# Side-chain swaps in a minibinder against a DUF4402 domain-containing protein

The target is a DUF4402 domain-containing protein from Burkholderiaceae, modelled with this sequence: MTLAFSNGVITDRLQALTRAIDAGSGPGKLLIYSGARPARGAAPGGGNTLLATQLFADPSAGSVSGSTLTLQIGSSILASKTGNAAWARITDSDGNFVADLDVVASGGSGELQLAAGGSPTTQLYEGGVFSISLATLVDS

The starting design is an 80-residue minibinder: QPKNSRRTVTIVAELRDGAKDFEKAPRIFREAEREARRLLEALGELNKPVGKPVEVEVEGRRFRAQFDKDGNLIIVRLPN

Co-folded model of the target and the binder:
């Protein structure tokens, strides 16, 4: 048997992320970039192009079931640039860093799994509709 | 890769609908952006927090557009 937390502790840990996302005056953001992922929280470099800006809902916390929190996502958005997505940044509405994620073609090793028409890809197209069907945090 | 990670963020996303109009998507997006900038500028809403968007229509497609404080354009396609 390993270390086990109460349900209250598990929920509080999960909601630390959503409190950070919701810290500003409006919805938090998921910013999708091409190019090499920088050091944790570091400013994007010249090789990074912002491809899409997705909003969270406000509040961003959905249901908690066991060790899983559902992240509430706003309406689908249009990608603003063509390119291969490589990483993403979660911020609050003021752009304050919350988390960095890897973007991978569906089936790969990374937090954000991307496909087009069911086909694994990291390719985004300017004006294409970026739509999230599942967003969860597990922390048990 | 951590071999026994208990912490995972999972986001599953699709690029869809716009892919069927791939040849037109960049032009339609740029026209929507240009119109949104014109309207937001006329209303004095540039560089405002998300929450006061404008609606624009390009070639029968409806959009809701706004800029965040960092100047990132956020465009949502609306149902027709």
């Amino acid at each position: 048997m390993t270390l086990a937390f109460s349900n209250g502790v598990i929920t509080d840990r999960l909601q630390a992320l959503t409190r950070a996302i919701d810290a500003g005056s409006g919805p938090g953001k998921l910013l999708i970039y091409s190019g090499a992922r920088p050091a944790r929280g570091a400013a994007p470099g010249g090789g990074n192009t912002l491809l899409a800006t997705q909003l969270f809902a406000d509040p961003s916390a959905g249901s908690v079931s066991g060790s899983t929190l559902t992240l509430q996502i706003g309406s689908s958005i249009l990608a603003s640039k063509t390119g291969n997505a490589a990483w993403a940044r979660i911020t609050d509405s003021d752009g304050n860093f919350v988390a960095d994620l890897d973007v991978v073609a569906s089936g790969g090793s990374g937090e954000l799994q991307l496909a087009a028409g069911g086909s694994p890809t990291t390719q985004l197209y300017e004006g294409g509709v970026f739509s999230i069907s599942l967003a969860t945090l597990v922390d048990s | 890769q951590p071999k026994n990670s208990r912490r995972t963020v999972t986001i599953v996303a699709e690029l869809r609908d716009g892919a069927k109009d791939f040849e037109k998507a960049p032009r339609i997006f740029r026209e929507a952006e240009r119109e949104a900038r014109r309207l937001l500028e006329a209303l004095g809403e540039l560089n405002k927090p998300v929450g006061k968007p404008v609606e624009v229509e390009v070639e029968g497609r409806r959009f809701r557009a706004q800029f965040d404080k960092d100047g990132n354009l956020i465009i949502v396609r609306l149902p027709n």

The site consists mostly of target strands and their adjoining loops. The binder's first strand, from Thr8 to Arg16, forms backbone hydrogen bonds with two target segments, Glu111 to Ala115 and Val129 to Val138. The binder's first helix lies against the target around Tyr125 and Glu126, and its fourth strand pairs with the target at Leu78.

All structures and binding effects described here are computed, and none is measured. Each round makes one or two swaps in the template, the best design so far, and compares the variant with it.

1. Binding-wise, the arginine 64 to asparagine variant is predicted to be improved. Arg64, on the binder's third strand, only grazes target Ser75, and Asn64 has no lasting contact with the target. Nearby, binder Lys69 gains a hydrogen bond to the backbone of target Asp94, while binder Asp70 loses its salt bridge to target Lys29. Removing a long, charged side chain that does little at the interface may let this region settle, though the contacts give no clear reason. Asn64 enters the template.

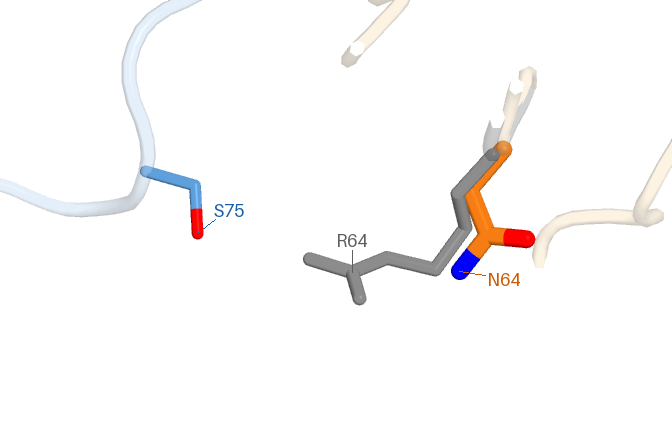
Arginine 64 to asparagine near target Ser75, with the old side chain in gray, the new one in orange and the target in blue. The close-ups each come from a single predicted structure, whose polar contacts are dashed; the discussion ignores those that don't recur across predictions.

2. Should isoleucine 74 be changed to leucine, recognition of the target is expected to deteriorate sharply. Both side chains reach from the fourth strand to target Thr53 and Leu55. Elsewhere, binder Phe22 replaces Ala25 against target Gly127, binder Val76 leaves target Ser75, and binder Glu14 gains a hydrogen bond to the backbone of target Gly118. Isoleucine branches closer to the backbone than leucine and generally suits strands better, so shape may matter here as well as hydrophobicity. Ile74 stays.

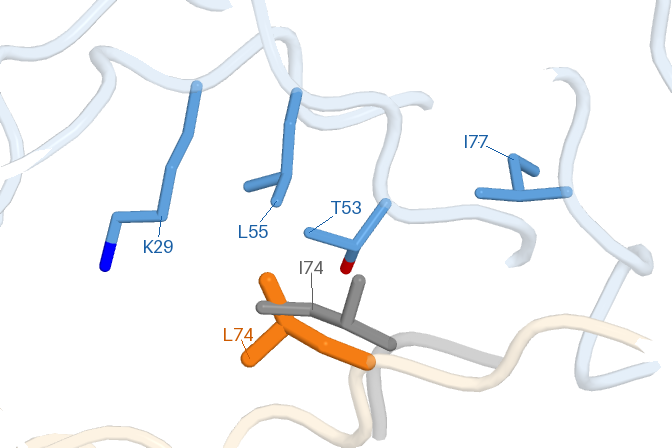
Isoleucine 74 to leucine, with target Lys29, Thr53, Leu55 and Ile77.

3. In silico, the lysine 3 to arginine variant's affinity is on par with the template's. The position lies in the binder's N-terminal loop, where neither side chain holds on to the target. Some packing shifts elsewhere, with binder Phe22 reaching target Leu78, for example, but to no net effect. Exchanging one positive residue for another outside the interface seems to matter little, and the template keeps Lys3.

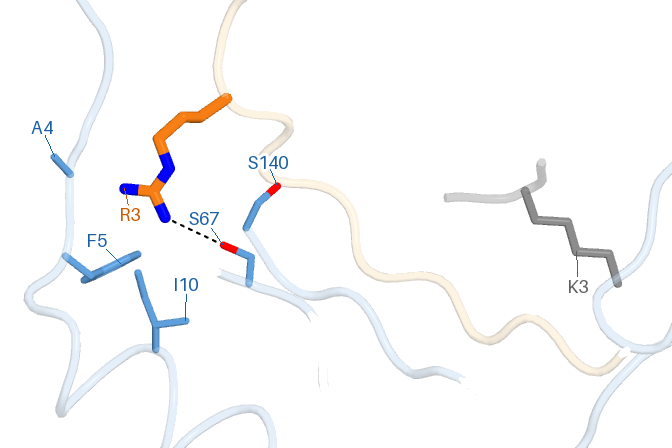
Lysine 3 to arginine, with the old binder laid onto the new pose and target Ala4, Phe5, Ile10, Ser67 and Ser140 drawn.

4. Under the paired swaps glutamate 14 to arginine and phenylalanine 29 to tyrosine, predicted affinity goes down. In the first strand, Glu14 rests against target Ala115 and hydrogen-bonds to the backbone of target Gly117. Arg14 gives up these contacts, retaining only the backbone pairing with target Ser131, and binder Ile11 and Leu15 also lose some packing. In the helix, Tyr29 meets the same target residues as Phe29. The contacts point toward position 14, where a hydrogen-bond acceptor becomes a donor, but neither swap is tested alone. Both are dropped.

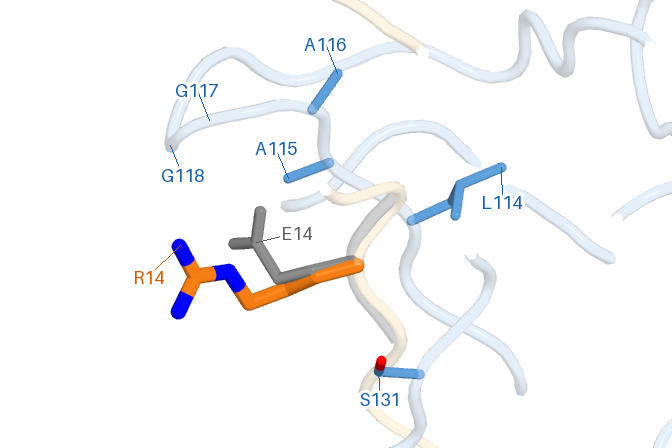
Glutamate 14 to arginine, with target Leu114 through Gly118 and Ser131.

5. If the binder is given the swap phenylalanine 29 to aspartate, it is predicted to bind the target far worse. The Phe29 ring extends from the helix to cover target Leu78, Ser80, Glu126 and Gly127, bridging separate stretches of the target chain. The variant cannot be placed reliably on the target, so its contacts are unknown. A short, charged aspartate probably cannot fill the ring's space and is costly to bury beside a leucine. Phe29 is retained.

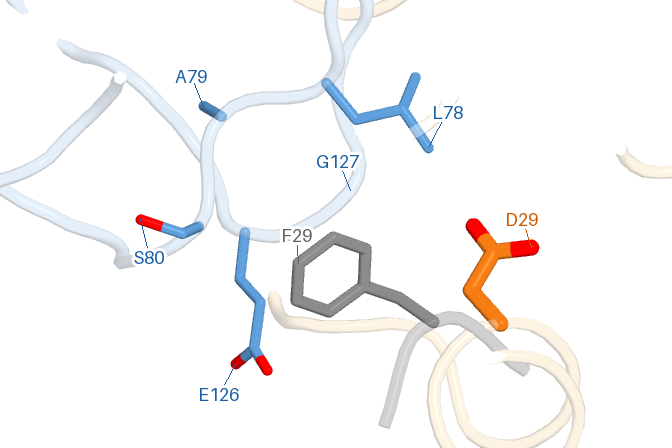
Phenylalanine 29 to aspartate, laid onto the earlier design's pose, with target Leu78, Ala79, Ser80, Glu126 and Gly127.

6. For leucine 73 to proline, modelled binding to the target is higher. Either residue, in the fourth strand, makes only glancing contact with target Thr53 and Ser80. Further along, however, binder Val76 now meets target Ile77, and binder Arg77 forms a backbone hydrogen bond with target Ser76. In exchange, binder Asp68 loses its salt bridge to target Lys29, and binder Lys69 loses its hydrogen bond and packing with target Asp94. Proline restricts the backbone and may set the strand up for longer pairing with the target. Pro73 joins the template.

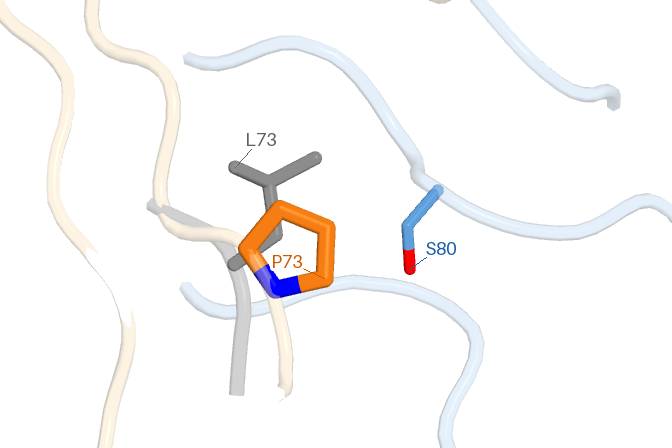
Leucine 73 to proline, beside target Ser80.

7. Binding-wise, the variant with proline 26 to arginine and proline 73 to histidine is predicted to be severely impaired. Arg26, in the helix, lies against target Glu126 as proline does, without forming a salt bridge, and His73 sits more firmly on target Ser80. Binder Val76 and Arg77 lose the contacts gained in round 6, while Asp68 and Lys69 recover theirs. This reversal fits the idea that Pro73 supports strand pairing, although the bulky Arg26 may share the blame. The template takes neither swap.

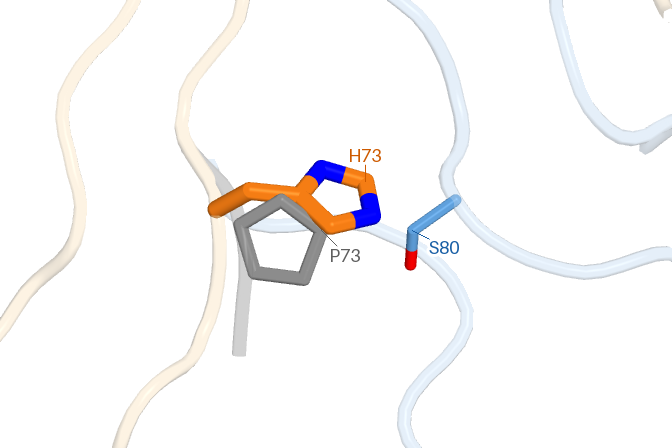
Proline 73 to histidine, beside target Ser80.

8. Should proline 26 be changed to serine, recognition of the target is expected to improve. Ser26 preserves the packing against target Glu126 and adds a hydrogen bond to it, with no contact changes elsewhere. Proline has no hydrogen-bond donor, whereas serine offers one on a very small side chain, which probably suits such a close approach to the target loop. Ser26 is carried forward.

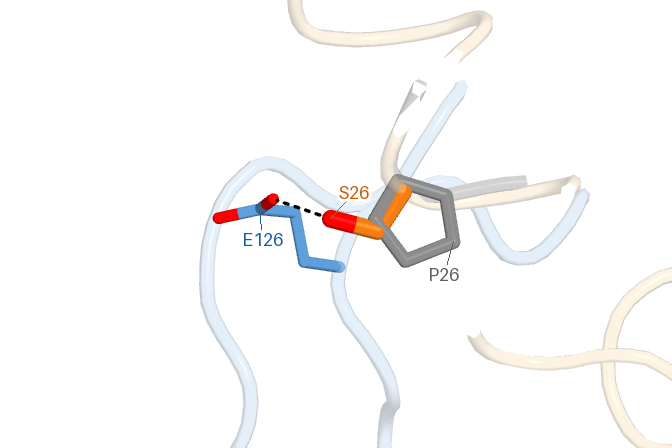
Proline 26 to serine, next to target Glu126.

9. In silico, the serine 26 to methionine variant's affinity declines steeply relative to the template's. Met26 loses both the hydrogen bond and the packing with target Glu126. The helix also appears to shift: binder Phe29 comes away from target Leu78 and Ser80, and binder Ala25 leaves target Gly127, whose backbone now bonds to binder Gly18 and Ala19. A long, nonpolar side chain may not fit here, and so may disturb its neighbors too. The template keeps Ser26.

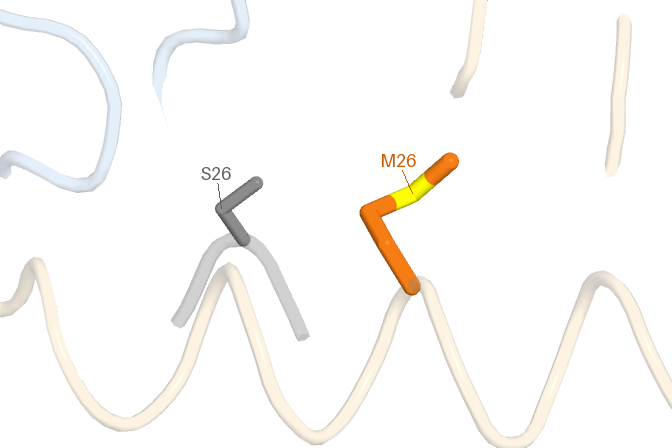
Serine 26 to methionine, with the old binder laid onto the new pose.

10. Under valine 9 to leucine, computed affinity holds steady. In this comparison Val9, in the first strand, sits loosely among target residues that include Leu17, Leu71 and Leu137. Leu9 brushes an overlapping set, including target Leu71, Ile90 and Leu101, without packing tightly. This largely hydrophobic patch seems to accept either size, and Val9 remains.

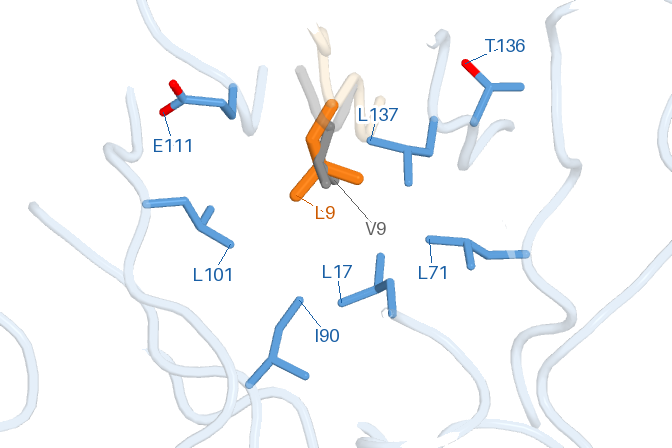
Valine 9 to leucine, among target Leu17, Leu71, Ile90, Leu101, Glu111, Thr136 and Leu137.

11. If the binder is given the swap phenylalanine 22 to tryptophan, it is predicted to bind the target about as well as before. Both rings lean from the helix onto target Tyr125, and the other contacts stay the same. The larger ring finds no additional partner, which may be why its extra surface brings nothing. The swap is not adopted.

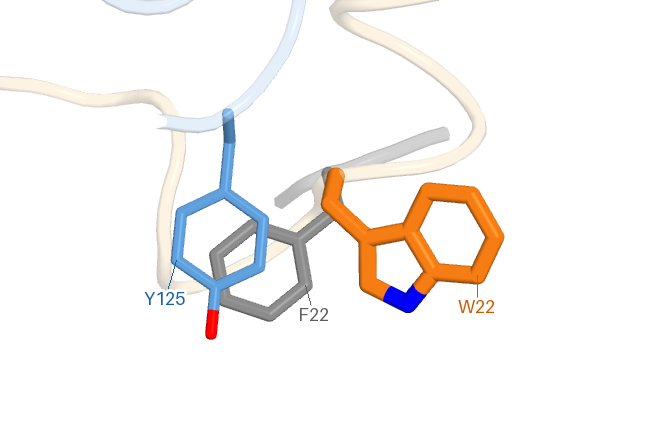
Phenylalanine 22 to tryptophan, beside target Tyr125.

12. For valine 76 to glutamine, modelled binding is steady. Gln76, in the fourth strand, lies against target Ser75 and Ile77 just as valine does, while binder Arg77 loses its packing with target Val129. The position appears to tolerate a longer, polar side chain, but the amide makes no hydrogen bond to the target. The template is unchanged.

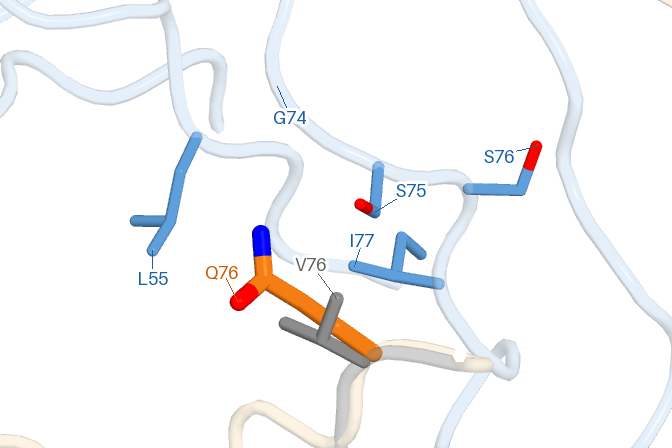
Valine 76 to glutamine, with target Leu55 and Gly74 through Ile77.

13. Binding-wise, the variant with leucine 15 to glutamate and isoleucine 74 to glutamate is predicted to be greatly impaired. In the template, Leu15 on the first strand nestles against target Leu124, Tyr125 and Gly128, and Ile74 on the fourth covers target Thr53 and Leu55. No trustworthy arrangement of the complex emerges for the variant. Each swap puts a charge against a largely nonpolar surface, where shedding water is likely to be expensive, but their separate costs are unknown. Both are discarded.

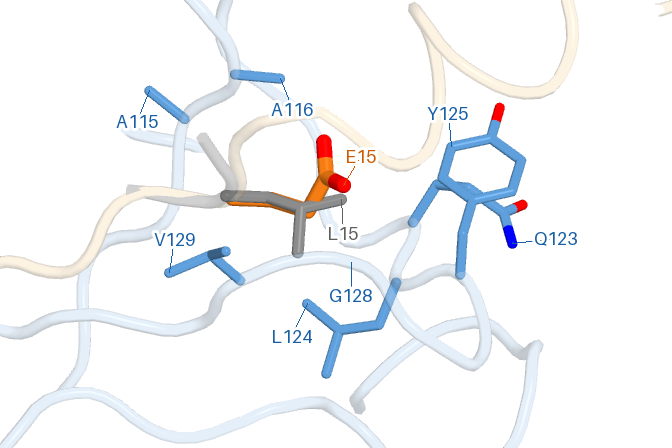
Leucine 15 to glutamate, with target residues including Ala115, Leu124, Tyr125 and Gly128.

14. Should phenylalanine 22 be changed to proline and valine 76 to glutamate, recognition of the target is expected to improve. Pro22 still meets target Tyr125. Glu76 keeps the packing with target Ser75 and Ile77 and adds a hydrogen bond to the Ser75 backbone, which glutamine does not form in round 12. Binder Leu15 also moves from target Tyr125 and Gly128 to target Leu114, Ala116 and Phe130. The new bond and the hydrophobic repacking could each help, so the credit belongs to the pair. Pro22 and Glu76 enter the template together.

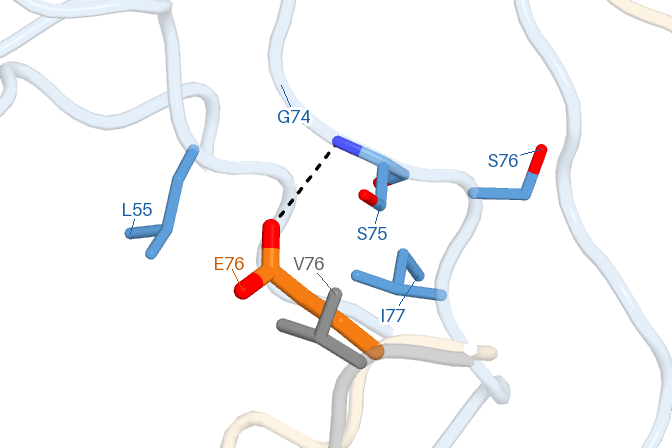
Valine 76 to glutamate, with target Leu55 and Gly74 through Ile77.

15. In silico, with alanine 19 to glycine and asparagine 72 to arginine, affinity declines relative to the template's. Ala19, in the loop before the helix, rests on target Tyr125, which Gly19 hardly reaches. Arg72, in the fourth strand, keeps the contact that Asn72 makes with target Leu50. Binder Leu15 slips back to the partners it has before round 14. Glycine lacks alanine's methyl group and may loosen the loop, though a cost from Arg72 cannot be excluded. Ala19 and Asn72 stay.

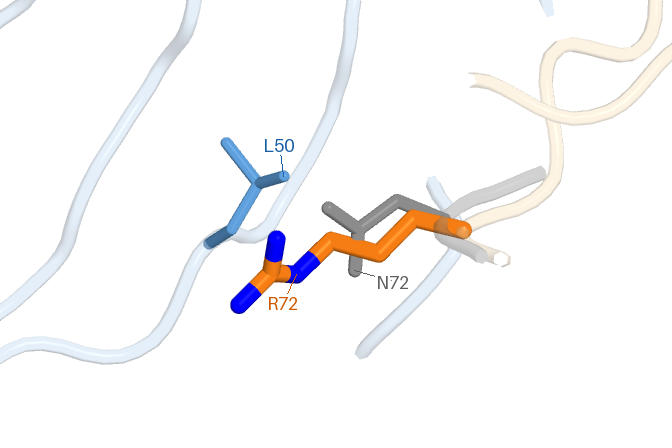
Asparagine 72 to arginine, beside target Leu50.

16. Under arginine 16 to asparagine and serine 26 to asparagine, predicted affinity goes down. At the end of the first strand, Asn16 keeps the backbone pairing with target Val129 but loses arginine's packing against it. Asn26 only skims target Glu126, without the hydrogen bonds that Ser26 makes. Binder Leu15 also loses target Leu114 and Phe130, and binder Asp17 loses target Val129. Asparagine may be too short at one position and too bulky at the other, but either swap could account for the decline. Neither is kept.

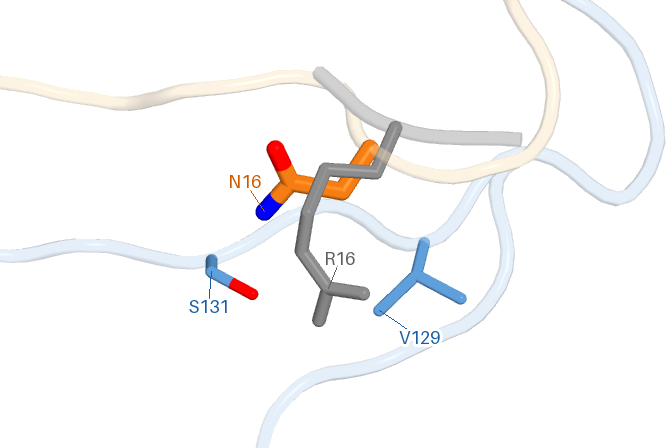
Arginine 16 to asparagine, with target Val129 and Ser131.

The best design overall is the template from round 14, which is predicted to bind far better than the starting design and has a confidently modelled interface. It carries arginine 64 to asparagine, leucine 73 to proline, proline 26 to serine, phenylalanine 22 to proline and valine 76 to glutamate.

Its sequence is: QPKNSRRTVTIVAELRDGAKDPEKASRIFREAEREARRLLEALGELNKPVGKPVEVEVEGRRFNAQFDKDGNPIIERLPN

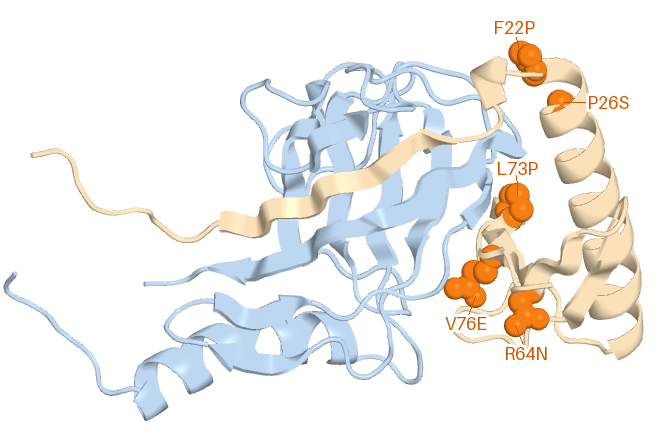
The whole final complex, with the target in pale blue, the binder in pale orange and the side chains that differ from the start as orange spheres.

Against this target, the predictions favor a binder that pairs its first and fourth strands with the target's backbone and supports them with well-fitted hydrophobic side chains. Binder Ile11 and Ala13, neither varied here, pack around target Ile132, and binder Leu15 sits among target Leu114, Leu124 and Phe130. The models favor phenylalanine at binder position 29, over target Leu78, and isoleucine at 74, over target Thr53 and Leu55, where even leucine is a poor substitute.

Around this core, they favor a small hydrogen-bond donor, serine, at binder position 26 facing target Glu126, along with proline at 73 and asparagine over arginine at 64. Binder Pro22 and Glu76 are favored as a pair. Binder Glu14, Arg16 and Ala19 look worth keeping, though that evidence comes only from double swaps. Modestly larger side chains at binder positions 3, 9 and 22 bring no predicted gain. The main things to avoid are negative charge at the binder's hydrophobic anchors, long side chains at position 26, and changes that shorten the fourth strand's pairing with the target.